# Antibody mutations against a carboxymuconolactone decarboxylase family protein

The target was a carboxymuconolactone decarboxylase family protein from Candidatus Methanomassiliicoccus intestinalis.

Target sequence: MEEIPQQMDAKRAYGYLRNNSGAVGAAFHKMYETTLAESVLDKKTHELVYIAYLAATKEYSGLELHMKGLKKLGASRAEIESVILCGLAPVGMSLSYAYQTAMRAYDEE

Starting antibody Fv, numbered sequentially along each chain: VH: EVQLQQSGAELVRPGASVKLSCKASGYTFTSAMMHWVKQTPVHGLEWIGAIFIDNGKTVYNQKFKGKATLTADISSTTAYMELRSLTSEDSAVYFCISEINYGGKYYWGQGTTLTVSS VL: DIVMTQSPSSLAVSAGEKVTLSCKSSQSLEDYTGFLTELAWYQQKPGLSPTLLIYWASTRASGVPDRFTGSGSGTDFTLTITSVQAEDLAVYYCKQDYDGETFGGGTKLEIK

Here is the predicted structure of the unmutated complex.
């Protein structure tokens, strides 16, 4: 069996940026925290909206990561499915891969 | 304004059961988790478990499995904790806590004092 | 289960002094995304419900005075009060939210 090349995932990529870009990474991290602290959405709703952006921008590694957190927040498979499918009209066929990615990652837990 | 109004103090006998209530207002009840915490002088604050209000699923601290049962009534926006087979070790102040938003927005009830005595 | 160990168990200081409280977790509290550290500090004044001081290890909750500072990462965390005041008499708890929830044993702060 041939060895499959390792690729950086979203968590490792963020960690590298955060730890090696000095003030820029620190500012980006603070911006992320501020966005959460200022949100008036409940945690589950906030994260459901967040994955809609990940799906639309084809951030598949990030989408996979956020499925574990959404399950921990009590998000149902149907809620996640609805979020992705809602985007089909405005975003289009590119969401087919996001749909597969999200549903498979949700089911793996 | 988010408010959690807990039921009043309870005095009960060993071996009995008690059901404590936590009435929520000021937010969408089904969008949050409700946590329960026990406080004693000996052990400090101990997390008992949580209930996902929208579907009724529960997560328990292993220590309290079999002792505590968490439920909720969506129509009355009230969460409940039943404690069974009471002993003096169950005498404590119990808090309900609603987990709603980021930014550390955990909202605490005022606490219910439970006294178990012969 | 994640074990949270606080030290000291109690201390007494004079008003105006700086105090440092320690909280250690048995495993890293970095969340699965890597964005957040799931560590909070609570203050409980006598007879009252706990109130949030710090979340995400170092972020002050709304209305918390600047003299309260949270720091640390990974498994080692610190709450610092730079000029203790009489109203700071309380028990201070750390709490992890990474896997379930676990409180530390608390640190009782008394003012001489």
């Amino acid at each position: 069996m041939e060895e499959i090349p390792q690729q950086m995932d979203a968590k490792r990529a963020y960690g590298y940026l955060r730890n090696n870009s000095g003030a820029v990474g620190a500012a980006f991290h603070k911006m992320y925290e501020t966005t959460l602290a200022e949100s008036v959405l409940d945690k589950k709703t906030h994260e459901l909206v967040y994955i809609a952006y990940l799906a639309a921008t084809k951030e598949y590694s990030g989408l996979e990561l956020h499925m574990k957190g959404l399950k921990k927040l009590g998000a149902s498979r149907a809620e996640i499915e609805s979020v992705i499918l809602c985007g089909l009209a405005p975003v289009g066929m590119s969401l087919s891969y996001a749909y597969q990615t999200a549903m498979r990652a949700y089911d793996e837990e | 304004e988010v408010q959690l109004q807990q039921s009043g103090a309870e005095l009960v006998r060993p071996g009995a059961s008690v059901k404590l209530s936590c009435k929520a207002s000021g937010y969408t009840f089904t969008s949050a988790m409700m946590h329960w915490v026990k406080q004693t002088p000996v052990h400090g604050l101990e997390w008992i478990g949580a209930i996902f209000i929208d579907n009724g699923k529960t997560v328990y601290n292993q220590k309290f499995k079999g002792k505590a049962t968490l439920t909720a009534d969506i129509s009355s926006t009230t969460a409940y904790m039943e404690l069974r087979s009471l002993t003096s070790e169950d005498s404590a102040v119990y808090f309900c806590i609603s987990e709603i938003n980021y930014g550390g927005k955990y909202y605490w009830g005022q606490g219910t004092t439970l006294t178990v005595s012969s | 289960d994640i074990v949270m160990t606080q030290s000291p168990s109690s201390l007494a200081v004079s008003a105006g002094e700086k105090v440092t409280l320690s909280c250690k977790s048995s495993q890293s509290l970095e969340d699965y995304t890597g964005f957040l550290t799931e560590l909070a500090w609570y203050q409980q004044k006598p007879g009252l419900s706990p109130t949030l001081l710090i979340y995400w290890a170092s972020t002050r909750a709304s209305g918390v005075p600047d003299r309260f500072t949270g720091s640390g990462s990974g498994t080692d965390f610190t709450l610092t009060i730079t000029s203790v005041q009489a109203e700071d008499l309380a028990v201070y708890y750390c709490k992890q939210d990474y896997d379930g929830e676990t409180f530390g044993g608390g640190t009782k702060l008394e003012i001489k």

All structures and binding effects here are model predictions, and experiments might show something different.

Design 1. Heavy-chain S31G with light-chain Y32R+T33K was a poorer predicted binder than the starting antibody, our first template. Heavy-chain Ser31 had rested against target Asp42, while in CDR-L1, Tyr32 had covered target Leu65 and Gly69, and Thr33 had met target His66. The mutant could not be placed reliably. Adding positive charges near the target's lysines may have been unfavorable, but that is only an inference.

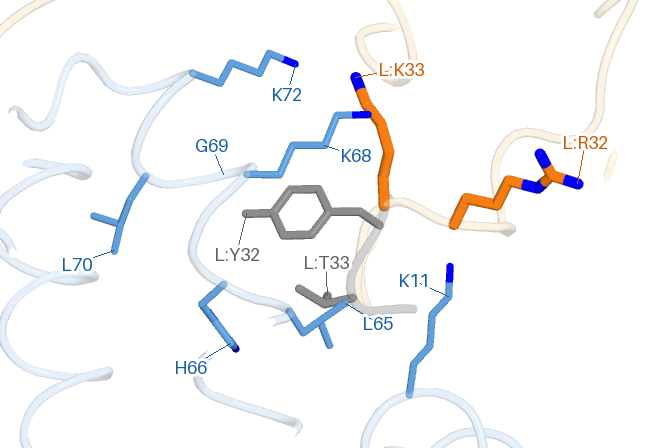
Light-chain Y32R+T33K near target Leu65, His66 and Gly69, with old side chains gray, new ones orange and target residues blue. Each close-up shows one of several predicted models, with close polar atoms joined by dashes; only those that persist from model to model count as bonds in the text.

Design 2. Computed binding went down with heavy-chain E99G and light-chain Y32M+F35L. Heavy-chain Glu99, in CDR-H3, had formed a salt bridge with target Lys43, which glycine cannot do. The light chain also gave up aromatic rings, including that of Phe35 against target Tyr14 and Tyr32. With no dependable model of the complex, we could not tell which loss mattered.

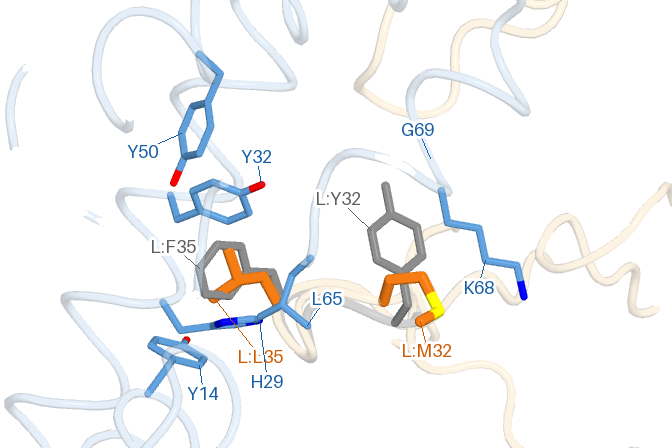
Light-chain Y32M+F35L beside target Tyr14, Tyr32, Leu65 and Gly69.

Design 3. Heavy-chain E99I+Y102S with light-chain Y32A was inferior by the score. Heavy-chain Tyr102 had lain against target Leu36, Lys43, His46 and Glu47, hydrogen bonding to the glutamate. Serine is too short to span that patch, isoleucine cannot pair with a lysine's charge, and alanine offers little surface. Any of these could have contributed, and the binding geometry was again uncertain.

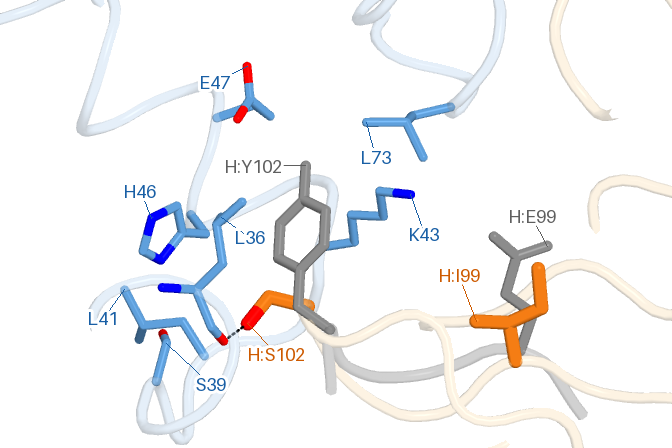
Heavy-chain E99I+Y102S with target Leu36, Lys43, His46 and Glu47.

Design 4. Heavy-chain Y102H with light-chain T59R left predicted affinity about the same. The histidine kept contact with target Leu36, Lys43 and His46 but lost Glu47, and the backbone hydrogen bond from heavy-chain Ile100 to target Lys43 disappeared. In CDR-L2, Thr59 had only grazed target Glu33, whereas arginine formed a salt bridge with it. A gain and a loss may have cancelled, and we kept the template.

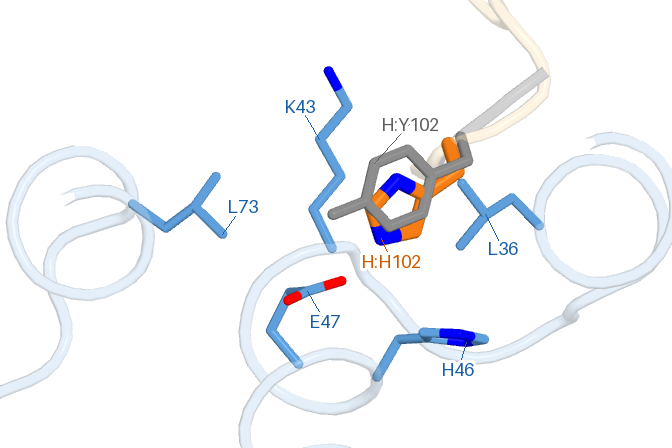
Heavy-chain Y102H with target Leu36, Lys43, His46 and Glu47.

Design 5. Heavy-chain M33K+I100D was predicted to diminish binding. Met33, in CDR-H1, had just brushed target Lys72, and Ile100 had bonded to target Lys43 through its backbone. No trustworthy placement emerged for the mutant. Both mutations replaced hydrophobic side chains with charged ones, and an aspartate near target Asp42 might have been repelled.

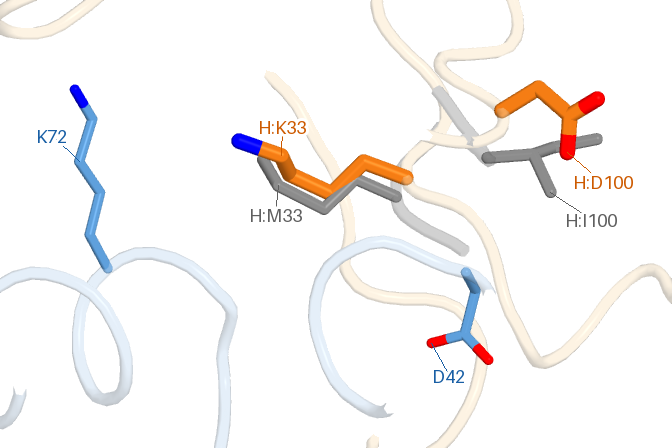
Heavy-chain M33K+I100D near target Asp42 and Lys72.

Design 6. Predicted affinity increased with heavy-chain E99D and light-chain Y32H. The shorter aspartate preserved the salt bridge to target Lys43, though with less packing. The histidine lay against target Lys68, where tyrosine had covered Leu65 and Gly69, and light-chain Trp56 lost touch with target Ala37. These contacts did not obviously explain the gain, but both mutations entered the template.

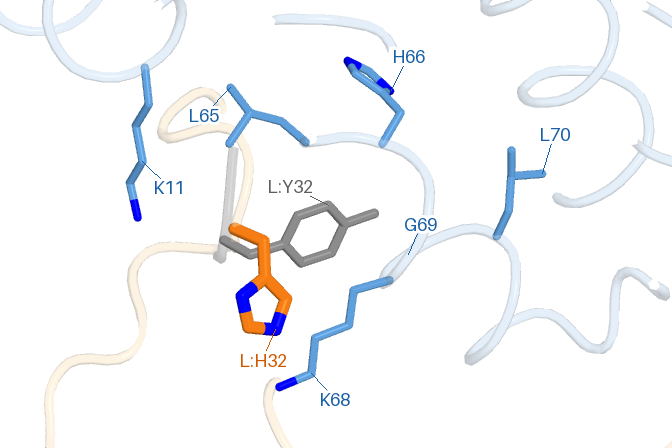
Light-chain Y32H among target Leu65, Lys68 and Gly69.

Design 7. Heavy-chain F52Y+I100V with light-chain A61K made no real difference to computed binding. In CDR-H2, tyrosine retained the phenylalanine's contacts with target Lys72, Leu73 and Gly74 and added a hydrogen bond to the Lys72 backbone. Valine kept the backbone bond to target Lys43, and light-chain position 61 had no lasting target contact either way. The extra bond was not enough in this combination, and the template stood.

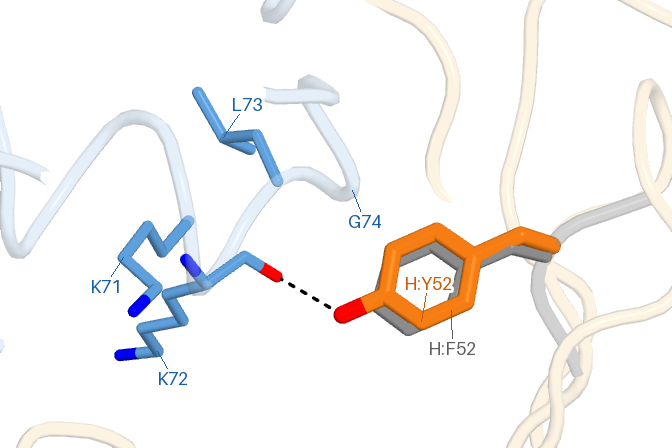
Heavy-chain F52Y against target Lys72, Leu73 and Gly74.

Design 8. Heavy-chain M33R with light-chain T59R was a better predicted binder and became the template. Light-chain Thr59 had hydrogen bonded to target Glu33 in the previous template. The longer, charged arginine lay along that glutamate, formed a salt bridge with it and hydrogen bonded to target Thr34. Heavy-chain Arg33 traded methionine's faint contact with target Lys72 for a position near the like charge of Lys43. The light-chain mutation therefore seemed the likelier source of the gain, although it was not tested alone.

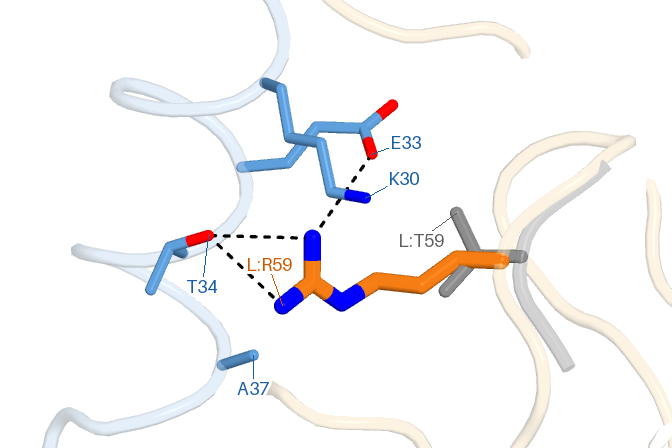
Light-chain T59R with target Glu33 and Thr34.

Design 9. Computed binding went up with heavy-chain F52Y+I100L+N101M. Phe52 had been touching target Leu73 and Gly74, and tyrosine added packing and a hydrogen bond to the backbone of Lys72. Heavy-chain Arg33 now bonded to that backbone too. Leu100 preserved the main-chain bond to target Lys43. Asn101 had only skimmed the target loop from Ser39 to Lys43, whereas methionine settled against Val40 and Leu41, a plausible hydrophobic match. Since F52Y had appeared earlier without a gain, the CDR-H3 mutations may have mattered. All three were carried forward.

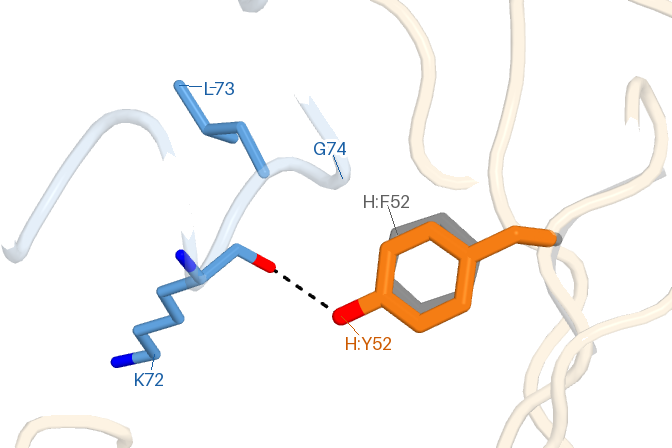
Heavy-chain F52Y beside target Lys72, Leu73 and Gly74.

Design 10. Heavy-chain L100V with light-chain E38L decreased predicted affinity. Valine kept the backbone bond to target Lys43, and light-chain position 38 made no stable target contact before or after. The changes appeared elsewhere: heavy-chain Asp99 exchanged its salt bridge to target Lys43 for a backbone hydrogen bond, and light-chain Asp97 lost its bond to target Lys72. These indirect losses may have outweighed a new contact between heavy-chain Met101 and target Asp42.

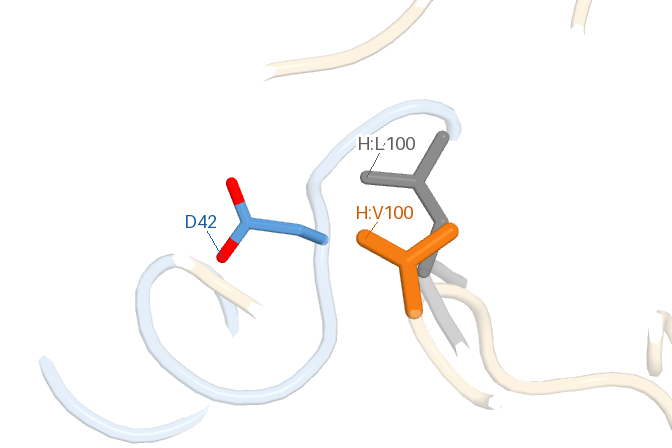
Heavy-chain L100V near target Asp42.

Design 11. Light-chain H32Y+F35L+R59T was a poorer predicted binder than the template. His32 had by now acquired hydrogen bonds to target Lys11 and Lys68, and tyrosine kept only the packing against Lys68. Leucine reproduced the contacts of Phe35 with target Tyr14, Tyr32 and His29. Threonine scarcely reached target Glu33, giving up the salt bridge and the bond to Thr34. The lost polar contacts at positions 32 and 59 offered the simplest explanation.

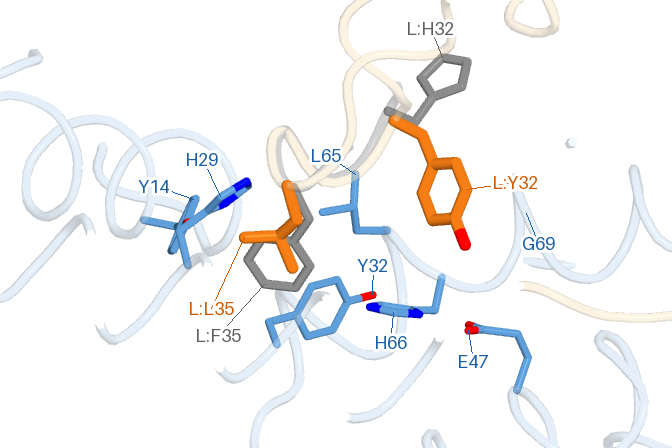
Light-chain H32Y+F35L with target Tyr14, His29, Tyr32 and Leu65.

Design 12. Computed binding went down sharply with light-chain G34I+L36Y. Gly34 had made only glancing contact with target Lys11 and Tyr14, and isoleucine pressed against both. Tyrosine met target Tyr32 and Leu36, as the leucine had. However, light-chain His32 no longer lay against target Lys68, and light-chain Thr33 left target His66. Glycine permits backbone shapes that other residues resist, so the added bulk may have displaced CDR-L1.

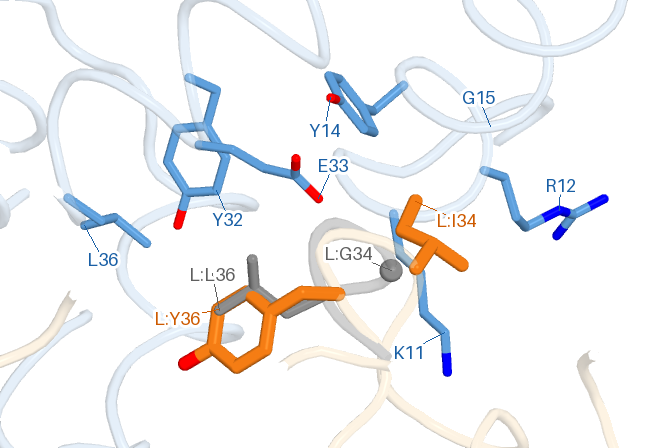
Light-chain G34I+L36Y with target Lys11, Tyr14, Tyr32 and Leu36.

Design 13. Heavy-chain Y102Q+Y106T was inferior by the score. Glutamine still touched target Leu36 and Lys43, but lost the tyrosine's contact with His46 and its hydrogen bond to Glu47. Tyr106 had only brushed target Lys43, and threonine made no consistent contact. Position 102 was the more likely cause, since a flexible amide covers this patch less fully than an aromatic ring.

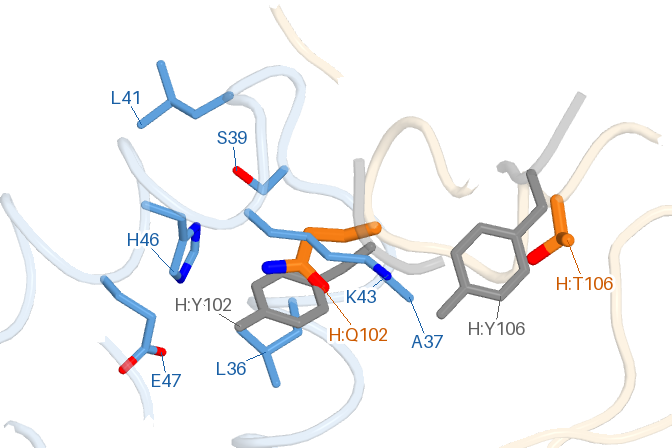
Heavy-chain Y102Q+Y106T near target Leu36, Lys43, His46 and Glu47.

Design 14. Light-chain G34F+R59Q was predicted to diminish binding greatly. Phenylalanine met target His66 and Gly69, away from the glycine's neighbors Lys11 and Tyr14. Light-chain Phe35 picked up target Leu65, while light-chain His32 lost its packing against target Lys68, again suggesting a shifted loop. Glutamine hydrogen bonded to target Lys30 and Glu33 but could not replace arginine's salt bridge. Either mutation could have been costly.

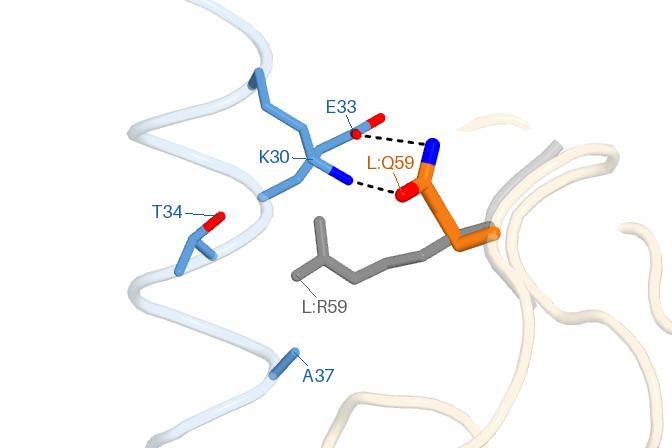
Light-chain R59Q with target Lys30, Glu33 and Thr34.

Design 15. With heavy-chain L100V and light-chain A61K+Y98K, predicted affinity held roughly steady. Heavy-chain position 100 kept its bond to target Lys43, and light-chain position 98, in CDR-L3, kept its bond to target Lys72. Both bonds used the antibody's backbone, which probably explained the tolerance. Light-chain Lys61, like the alanine, found no regular partner. The template was retained.

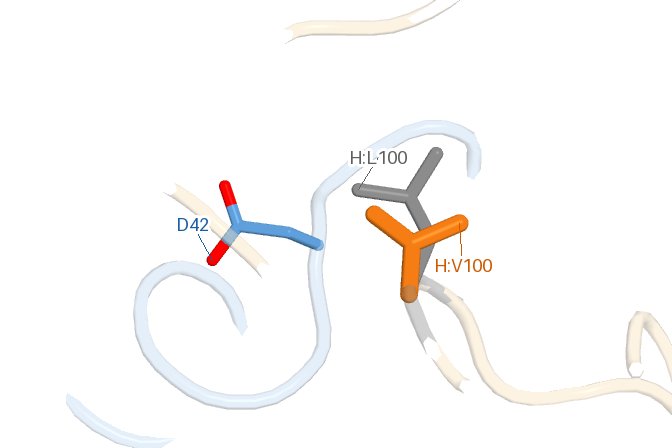
Heavy-chain L100V beside target Asp42.

Design 16. Predicted affinity decreased with light-chain D31F+Y98Q. Asp31 had bonded through its backbone to target Lys11, whereas phenylalanine lay against target Tyr14 and Arg18. Gln98 lost the backbone bond to target Lys72 and only grazed it. CDR-L1 gained some contacts, including Phe35 with target Ala10 and Leu65, but Thr33 lost target His66 and Phe35 lost its bond to target His29. The new packing apparently did not compensate.

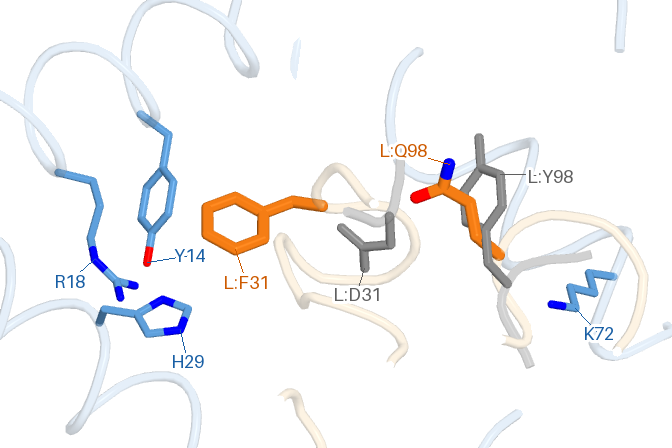
Light-chain D31F+Y98Q with target Tyr14, Arg18, His29 and Lys72.

Design 17. Heavy-chain L100V+Y106Q with light-chain E38L was about level with the template by the score and was not adopted. Valine again held the backbone bond to target Lys43, glutamine dropped the tyrosine's marginal contact with that lysine, and light-chain Leu38 just reached target Lys72. The indirect losses of design 10 did not recur, which cautioned against treating L100V or E38L as harmful in every setting.

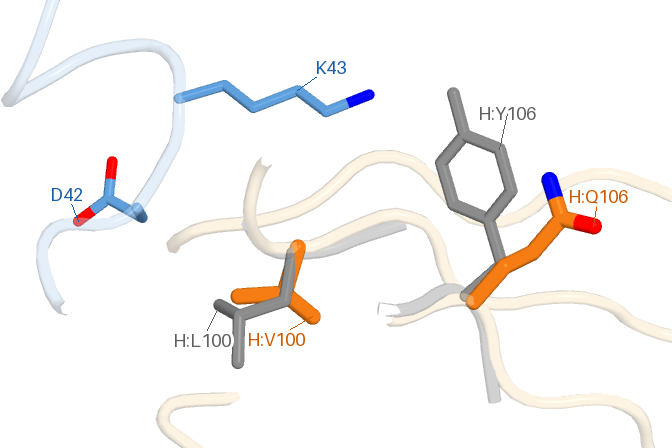
Heavy-chain L100V+Y106Q near target Asp42 and Lys43.

Design 18. Light-chain H32Y+R59L was a much poorer predicted binder. Tyrosine left the histidine's partners, target Lys11 and Lys68, to lie against Leu65, His66 and Gly69 and hydrogen bond to Glu47. Leucine still touched target Glu33, but without the salt bridge or the bond to Thr34. Heavy-chain Lys105 gained a bond to the target Ala37 backbone. As in design 11, losing His32 and Arg59 together appeared costly despite any substitute contacts.

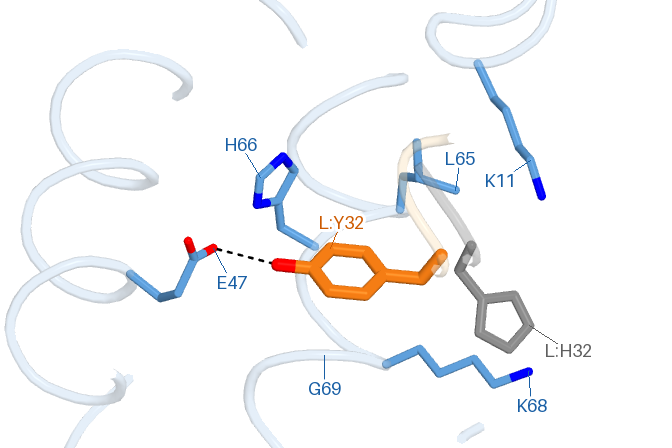
Light-chain H32Y among target Lys11, Glu47, Leu65, His66, Lys68 and Gly69.

The best overall was design 9, carrying heavy-chain M33R+F52Y+E99D+I100L+N101M and light-chain Y32H+T59R. It was a far better predicted binder than the starting antibody, with a moderately confident interface.

Final sequence: VH: EVQLQQSGAELVRPGASVKLSCKASGYTFTSARMHWVKQTPVHGLEWIGAIYIDNGKTVYNQKFKGKATLTADISSTTAYMELRSLTSEDSAVYFCISDLMYGGKYYWGQGTTLTVSS VL: DIVMTQSPSSLAVSAGEKVTLSCKSSQSLEDHTGFLTELAWYQQKPGLSPTLLIYWASRRASGVPDRFTGSGSGTDFTLTITSVQAEDLAVYYCKQDYDGETFGGGTKLEIK

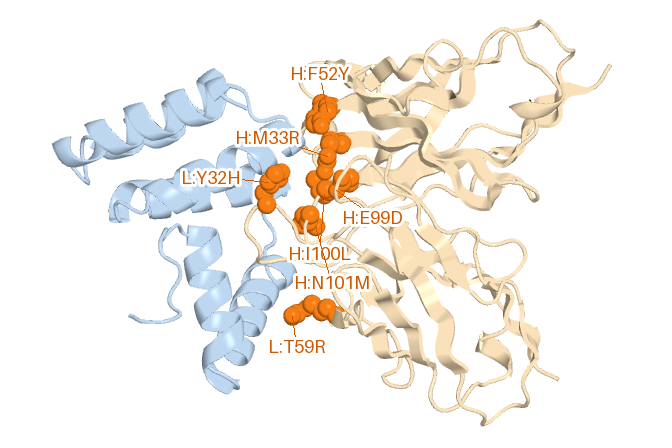
The whole final complex, with the target pale blue, the antibody pale orange and the side chains that differ from the start as orange spheres.

What did this target want? Mutations always came in groups, so the preferences at single positions remain inferences. On the heavy chain, the predictions favored a short acid at 99 facing target Lys43, methionine at 101 against target Val40 and Leu41, and tyrosine at 102 spanning target Leu36, Lys43, His46 and Glu47. Tyr52 and Arg33 both bonded to the target Lys72 backbone, and the unmutated Asp54 paired with target Lys44. Position 100 bound through its backbone and generally accepted aliphatic side chains.

On the light chain, the predictions favored arginine at 59 for target Glu33 and Thr34, and histidine at 32 for target Lys11 and Lys68. They also favored leaving the rest of CDR-L1 intact, with Glu30 and Asp31 at target Lys11, Thr33 at target His66, glycine at 34, and hydrophobic Phe35 and Leu36 around target Tyr32. Trp56 covered target Glu33 and Leu36, while the backbones of Asp97 and Tyr98 held target Lys72.

The predictions argued against bulk at light-chain 34, uncharged replacements for light-chain Arg59 or the acid at heavy-chain 99, and non-aromatic polar residues at heavy-chain 102. New contacts tended not to help when they came at the expense of established salt bridges or the fit of CDR-L1.